The target was the chi subunit of DNA polymerase III from Methylococcus.

Target sequence: MTRVDFYLLPAGESLLSYACRLTEKAYRQGHTVFLVTDTDDEAAQLDDMLWTFRQGSFVPHRAVTGHTAAGPCPVAVGREPPVGFDDVMINLGSAVPEAFRRFRRVIELVGPDDAARALKREHFRHYRSEGLSPTMVDLEAEASPFRRVGYH

Starting minibinder sequence: MTEEDKAAVKAEVEKMFPALRKGKISQGGILQALRRKFPDFDEVDLKDAAQQAMIEVDQEEKDR

Computed backbone of the complex, before any changes:
Amino acid sequence: MTRVDFYLLPAGESLLSYACRLTEKAYRQGHTVFLVTDTDDEAAQLDDMLWTFRQGSFVPHRAVTGHTAAGPCPVAVGREPPVGFDDVMINLGSAVPEAFRRFRRVIELVGPDDAARALKREHFRHYRSEGLSPTMVDLEAEASPFRRVGYH
Amino acid sequence: MTEEDKAAVKAEVEKMFPALRKGKISQGGILQALRRKFPDFDEVDLKDAAQQAMIEVDQEEKDR
Repeated sequence: MTRVDFYLLPAGESLLSYACRLTEKAYRQGHTVFLVTDTDDEAAQLDDMLWTFRQGSFVPHRAVTGHTAAGPCPVAVGREPPVGFDDVMINLGSAVPEAFRRFRRVIELVGPDDAARALKREHFRHYRSEGLSPTMVDLEAEASPFRRVGYH
Repeated sequence: MTEEDKAAVKAEVEKMFPALRKGKISQGGILQALRRKFPDFDEVDLKDAAQQAMIEVDQEEKDR
């Protein structure tokens, strides 16, 4: 059964930078990751950030277009998850991909602005209509002293 | 991109990967060095070859 988590980012946190760090953590834990964007230009931007977001990071990744297979990289970025990705999906896009049920875990990243939160409430309702029980994680509350440091 | 071209890219990645592991450069730094060395390779092909090379080099070091 797909697990769905919504991560509410604190004010001042870059959505794309956080996505890169989350992806690195998942990759280091032995997971494959697909990051979903709305456009090929957004995918290219995130692809570029994965190349540069941290000195010494090693996150093997590629941008994919259309529905082609991702090749050998354990991380990929694109509009549509290709066949071969079934572990972690990080959704940065405005829609929920139909293939989301294929994944063990779906992470919805929620920016701090009202439009982003409204959109992600629509995603939350969508997952519930599919019979899932998504959870909400407020990263600002989790960032207080004595939070579970090392989870991200 | 020929197999010879891919091998040339991998040889350059092998030289730089220790600096990556020490936190001295990013994957993007490796890519920039490859762009300078191989200015005529297609950008998408070069990125793909670089990622494949880094995966292989990383795996070879883990197998030791």

All structures and effects on binding described here were computed, and none was tested by experiment.

## Leu20→Asn and Ile25→Ser

With Leu20→Asn in its first helix and Ile25→Ser in the following loop, the binder was predicted to bind far more weakly than the starting design. Leu20 had rested against target Gly56 and Phe58, whereas asparagine hydrogen-bonded to the backbone of target Ser57. Ser25 kept the backbone bond to target Gly56, but the salt bridge from binder Lys47 to target Asp47 disappeared. Lost nonpolar packing was a plausible cause, although the two changes were not separated.

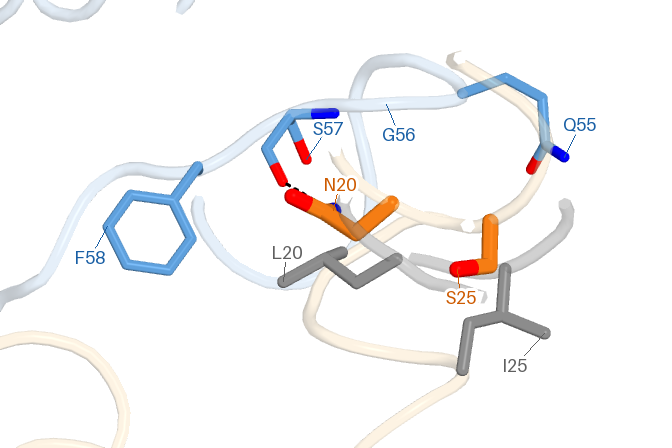
Leu20→Asn and Ile25→Ser are shown with old side chains in gray, new ones in orange, and target Gln55, Gly56, Ser57 and Phe58 in blue. These views use one predicted model apiece and draw its polar contacts as dashes; only those that persist from model to model count as bonds in the text.

## Gln51→Ala

Gln51→Ala, in the binder's third helix, made binding much less likely, by the model. Glutamine had lain against target Trp51, Pro60 and His61 and hydrogen-bonded to both the backbone and side chain of that histidine. The mutant could not be placed reliably on the target, probably because a methyl group was too small to cover this patch.

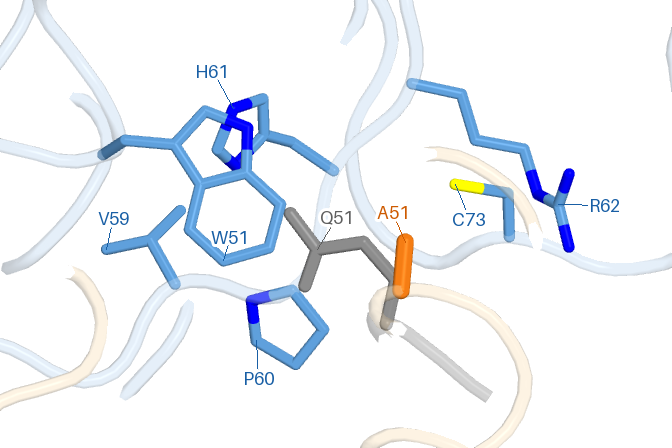
Gln51→Ala is shown beside target Trp51, Pro60 and His61.

## Gln27→Tyr and Lys47→Gln

Combining Gln27→Tyr in the second helix with Lys47→Gln in the third gave a much poorer predicted binder. Gln27 had touched target Trp51 and Phe58 and hydrogen-bonded to the backbone of target Val59, while Lys47 had touched the same tryptophan and paired with target Asp47. No dependable complex emerged. Crowding by the new ring or loss of the positive charge could have been responsible.

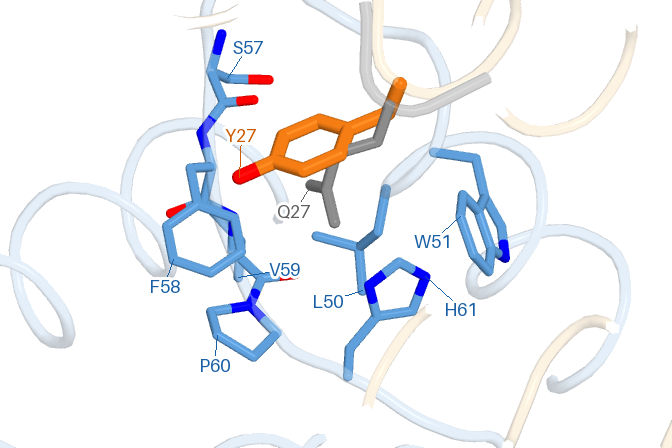
Gln27→Tyr is overlaid on the earlier design's pose, near target Trp51, Phe58 and Val59.

## Leu31→Phe and Asp48→Ser

The binder changes Leu31→Phe and Asp48→Ser were together expected to hurt greatly. Leu31, in the second helix, had leaned on target Trp51, and Asp48, in the third, had formed a salt bridge with target Arg62. Serine could not supply that charge, and phenylalanine may have been too bulky, but the mutant's position was too uncertain to tell.

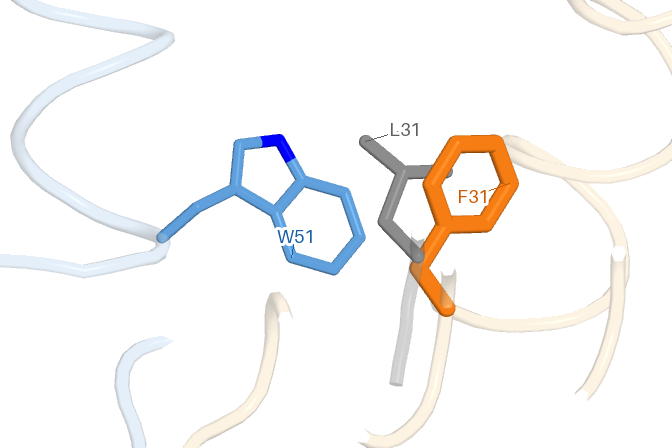
Leu31→Phe appears next to target Trp51.

## Phe41→Leu and Asp58→Tyr

A mutant carrying Phe41→Leu and Asp58→Tyr was predicted to bind much more weakly. Binder Phe41, in a loop, had made no lasting target contact, while Asp58, in the third helix, had met target Phe58. The model found no convincing arrangement for the mutant. The leucine might have disturbed the binder's own fold, or the tyrosine might have fitted poorly at the interface.

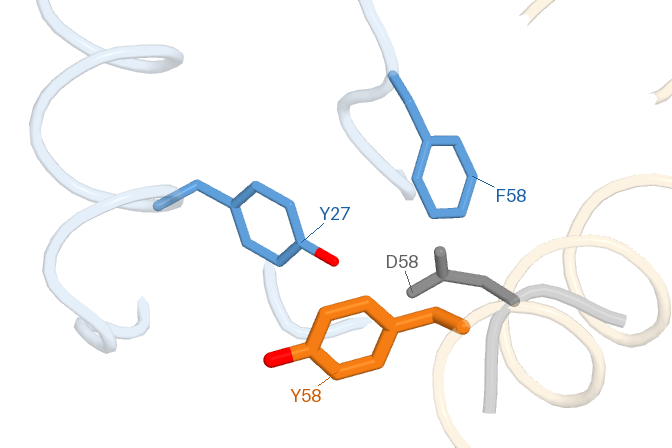
Asp58→Tyr is superimposed on the earlier design's pose, with target Tyr27 and Phe58.

## Gln27→Asn and Lys47→Arg

Gln27→Asn with Lys47→Arg left the binder far less likely to bind, by the model, and without a reliable docking position. Both changes preserved chemical character but altered reach. The shorter amide may have fallen short of the backbone of target Val59, or arginine's broad tip may have suited target Asp47 and Trp51 less well than lysine had.

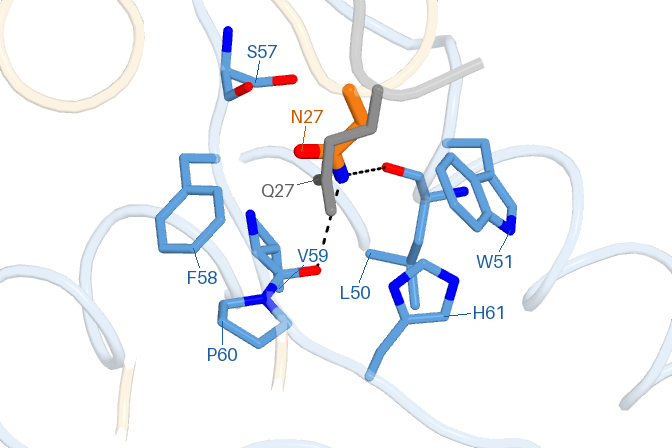
Gln27→Asn is drawn among target Trp51, Phe58 and Val59.

## Asp58→Leu

On its own, Asp58→Leu produced a much poorer predicted binder. Leucine might have seemed a natural partner for target Phe58, which the aspartate had touched, yet no trustworthy complex was obtained. The contacts did not explain this result.

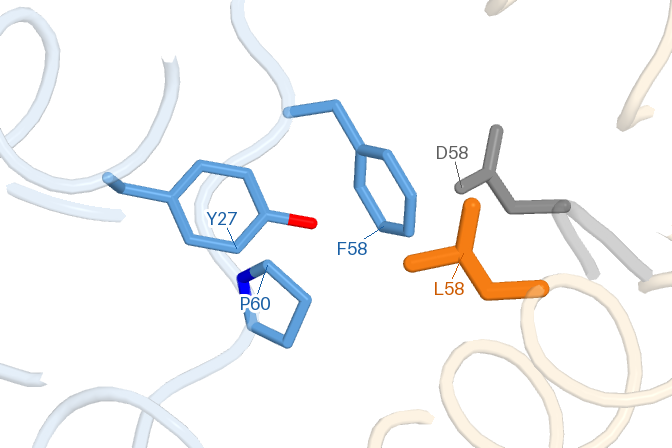
Asp58→Leu is shown with target Tyr27, Phe58 and Pro60.

## Met54→Leu

The modelled interface deteriorated sharply with Met54→Leu in the binder's third helix. Methionine had spanned target Trp51 and Phe58, but leucine reached only the phenylalanine. Binder Leu20 and Ile25 also lost their packing and backbone bond, respectively, with target Gly56, and binder Ser26 lost its bond to target Gln55. Since both side chains are nonpolar, methionine's length and flexibility probably made the difference.

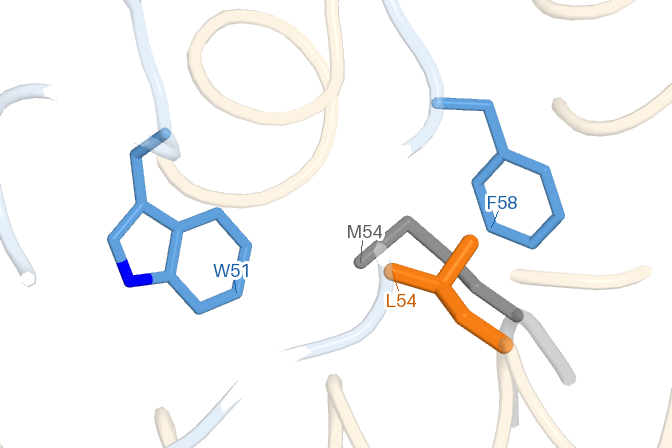
Met54→Leu appears beside target Trp51 and Phe58.

## Gln27→Asn and Asp48→Arg

Pairing Gln27→Asn with Asp48→Arg in the binder was expected to hurt severely. The mutant, which had no well-defined placement, again shortened the amide that had reached target Val59. It also put a positive charge where aspartate had paired with target Arg62. Repulsion was plausible, but the asparagine, shared with an earlier poor mutant, could also have accounted for the result.

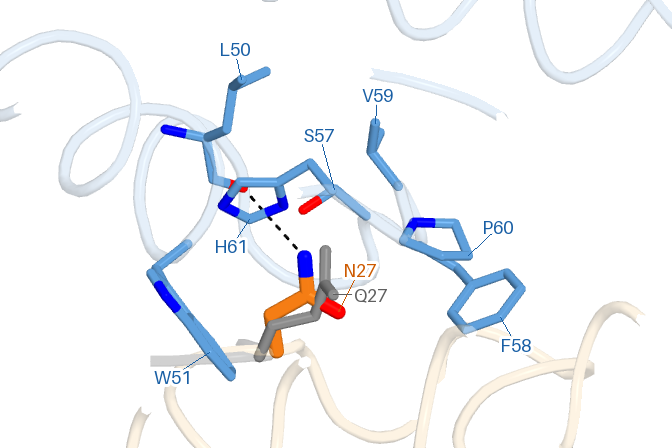
Gln27→Asn is seen against the target segment that includes Ser57, Phe58 and Val59.

## Gln27→Met

The Gln27→Met mutant was predicted to bind more tightly and replaced the starting sequence as the best design so far. Methionine kept the packing against target Trp51 and Phe58 and lay against target Val59, where glutamine had made a hydrogen bond. The backbone bond to target Trp51 was not seen in this model, while binder Asp48 gained packing against target Arg62. A flexible, nonpolar chain apparently suited this largely hydrophobic site better than an amide did.

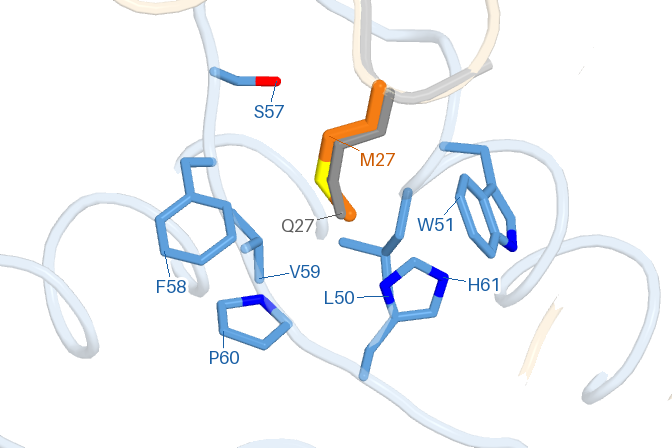
Gln27→Met is shown with target Trp51, Phe58 and Val59.

## Met27→Glu

Changing the newly adopted residue, Met27→Glu, made binding far less likely, by the model. Methionine had nestled against target Trp51, Phe58 and Val59, whereas the glutamate mutant could not be positioned with confidence. Glutamate has similar reach, so the likely penalty was stripping water from a charged group among nonpolar neighbors.

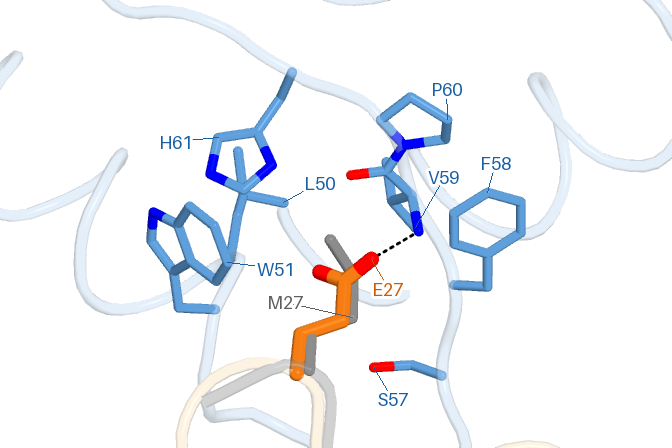
Met27→Glu is drawn near target Trp51, Phe58 and Val59.

## Ile25→Tyr and Gln51→His

Ile25→Tyr and Gln51→His yielded a much poorer predicted binder than the best design so far. Tyrosine preserved the loop's backbone bond to target Gly56. Histidine still touched target Trp51, Pro60 and His61 and bonded to the His61 backbone, but lost the bond to its side chain. Binder Asp48 also lost its packing against target Arg62. These modest differences did not readily explain so large a decline.

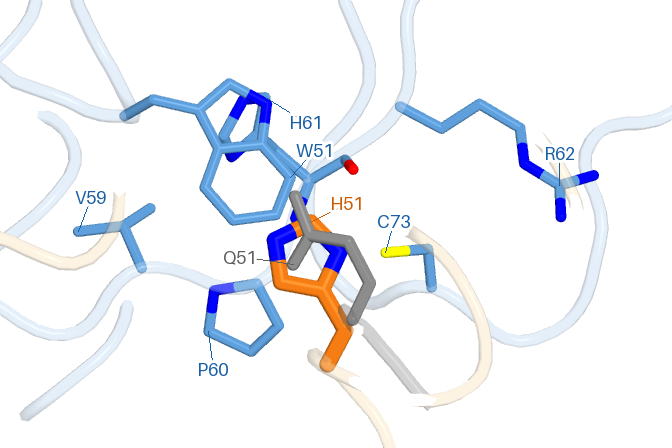
Gln51→His appears with target Trp51, Pro60 and His61.

## Gly23→Thr and Gln52→Trp

With Gly23→Thr in the binder's first loop and Gln52→Trp in its third helix, the modelled interface deteriorated greatly. Glycine had only grazed target Gln55 and Gly56, and the glutamine had had no consistent partner. Threonine now pressed against target Gly56, and tryptophan reached target Pro72, so added contact was no guarantee of improvement. One possibility was that the loop needed a backbone shape that glycine adopts more easily.

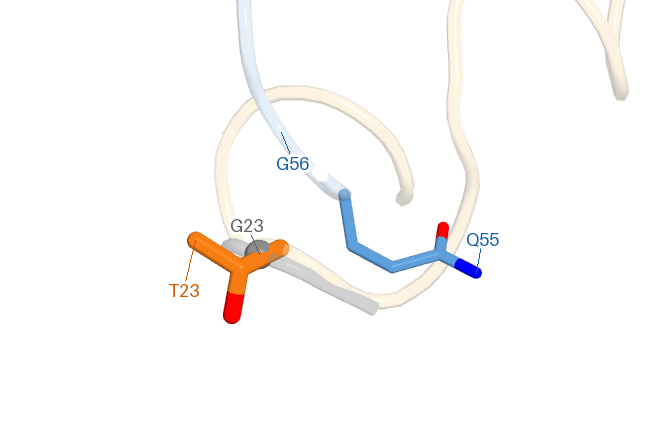
Gly23→Thr is shown next to target Gln55 and Gly56.

## Phe17→Met

Phe17→Met, in the binder's first helix, was expected to hurt. The phenylalanine had rested on target Phe58, whereas methionine made no persistent contact with the target. A broad, rigid ring probably held this aromatic contact better than a flexible chain could.

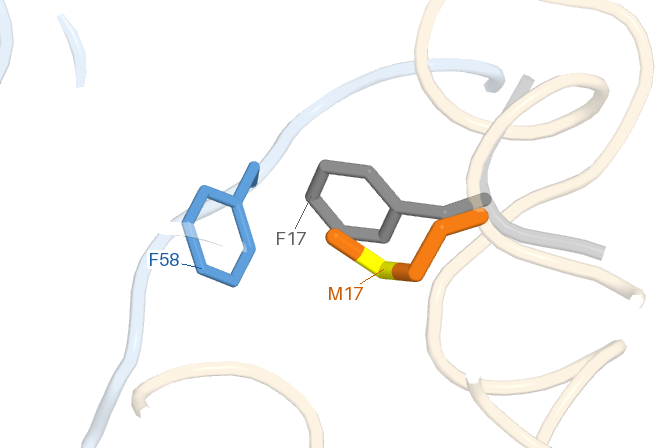
Phe17→Met is drawn beside target Phe58.

## Ser26→Thr and Gln51→Met

The modelled interface improved with Ser26→Thr and Gln51→Met, and both joined Met27 in the best design so far. In the binder's loop, serine had touched target Gln55, and threonine, with its extra methyl group, also reached target Thr52. Methionine gave up glutamine's hydrogen bonds to target His61 but still covered target Trp51, Pro60 and His61. Those bonds thus appeared dispensable when a long, flexible side chain filled the site, although neither change could be credited alone.

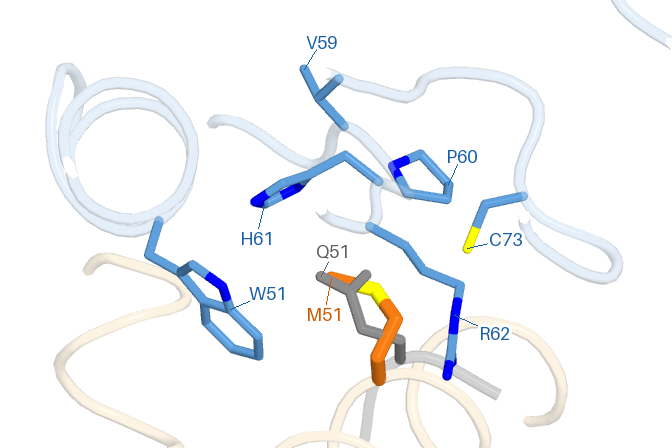
Gln51→Met is shown among target Trp51, Pro60 and His61.

## Leu20→Ser and Asp48→His

After Leu20→Ser and Asp48→His, the binder was predicted to bind far more weakly. Leucine had fitted against target Gly56 and Phe58, but serine merely brushed Gly56 and Ser57, and binder Ile25 lost its backbone bond to that glycine. Histidine formed no stable contact to replace the salt bridge with target Arg62. Either loss could have mattered, though the result echoed the earlier mutant with a polar residue at binder position 20.

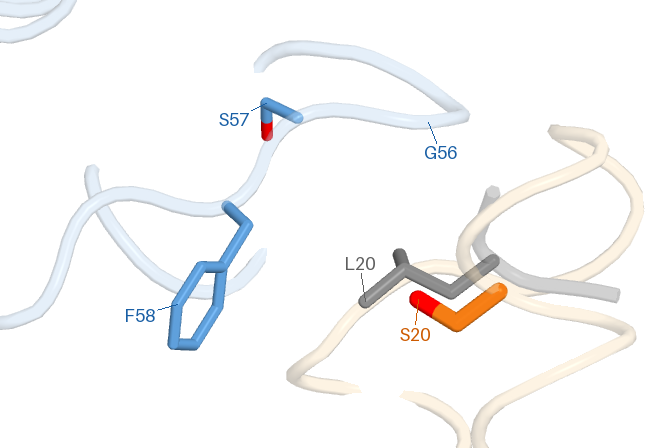
Leu20→Ser appears near target Gly56, Ser57 and Phe58.

## Asp58→Asn

Asp58→Asn left predicted binding essentially unchanged and was not carried forward. Asparagine touched target Phe58 as aspartate had, although the salt bridge between binder Asp48 and target Arg62 was lost. Set beside the earlier leucine mutant, this suggested that small size or polarity mattered more than charge at binder position 58.

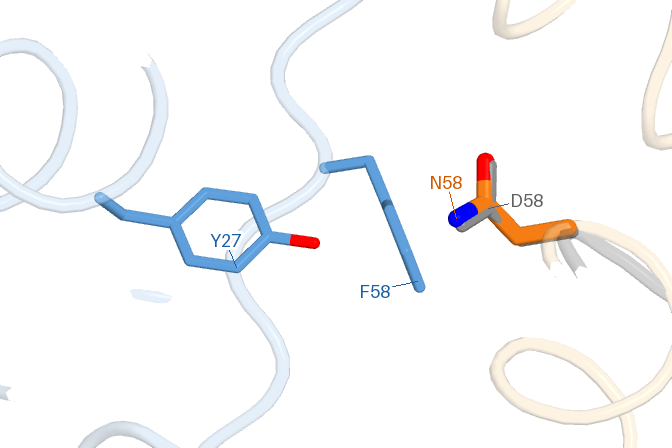
Asp58→Asn is drawn with target Tyr27 and Phe58.

## Lys24→Asn and Met54→Glu

A mutant with Lys24→Asn and Met54→Glu was much less likely to bind, by the model. In the binder's loop, Lys24 had made a backbone hydrogen bond to target Gln55; asparagine scarcely reached that residue, though binder Ile25 and Thr26 gained bonds to it. Glutamate, like leucine before it, kept contact with target Phe58 but lost target Trp51. That loss, together with a charge beside aromatic rings, was a likely cause, but the loop change could have contributed.

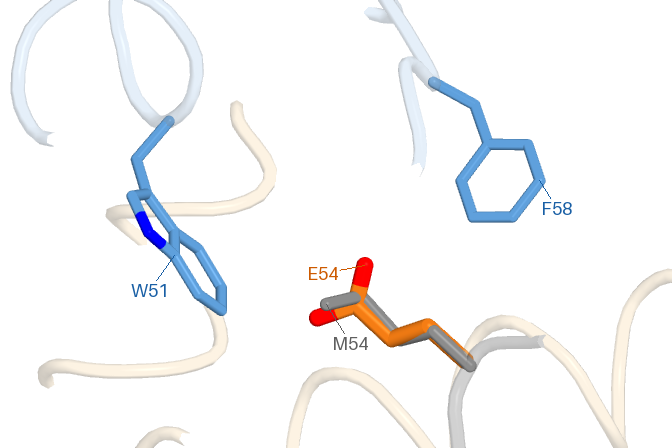
Met54→Glu is shown beside target Trp51 and Phe58.

## What the target wants from a binder

The best design overall carried Ser26→Thr, Gln27→Met and Gln51→Met, and was predicted to bind far more tightly than the starting design, with a confidently modelled interface.

Final sequence: MTEEDKAAVKAEVEKMFPALRKGKITMGGILQALRRKFPDFDEVDLKDAAMQAMIEVDQEEKDR

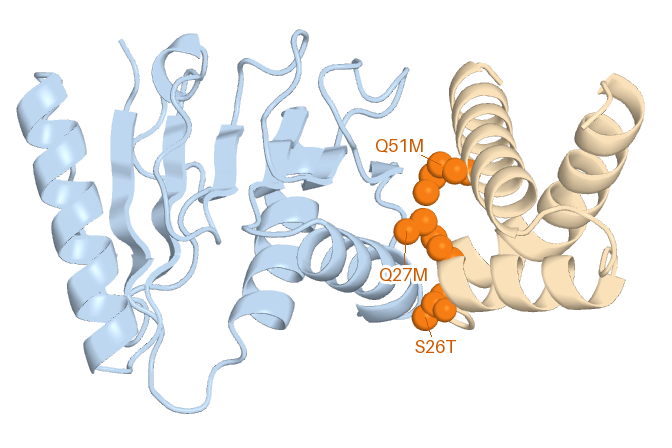
The whole final complex is shown with the target in pale blue, the binder in pale orange, and side chains that differ from the start as orange spheres.

The predictions favored nonpolar cover for target Trp51 and Phe58 and the adjoining stretch from Val59 to His61. Long, flexible methionines at binder positions 27, 51 and 54 supplied much of it. Around them, binder Phe17 and Leu20 met target Phe58, binder Leu31 met target Trp51, and binder Ile55 met target Pro60. An aromatic ring was preferred to methionine at position 17, and a small polar residue to leucine at position 58.

Polar contacts completed the modelled site. Binder Lys24 and Ile25 made backbone bonds to target Gln55 and Gly56, as binder Met27 and Gly28 did to target Trp51, with Thr26 between them lying against target Thr52 and Gln55. Binder Lys47 paired with target Asp47 and Asp48, and binder Asp48 with target Arg62. Neither binder charge was changed alone, so their individual worth remained uncertain.

The predictions argued against a negative charge at binder position 27, trimming position 51 to alanine, and replacements at 54 that no longer reached target Trp51. Less directly, the paired changes cautioned against polar residues at 20 and against replacing binder Gly23. Hydrophobicity alone was not enough: the favored side chains also seemed to need the reach and shape to fit the target's aromatic rings.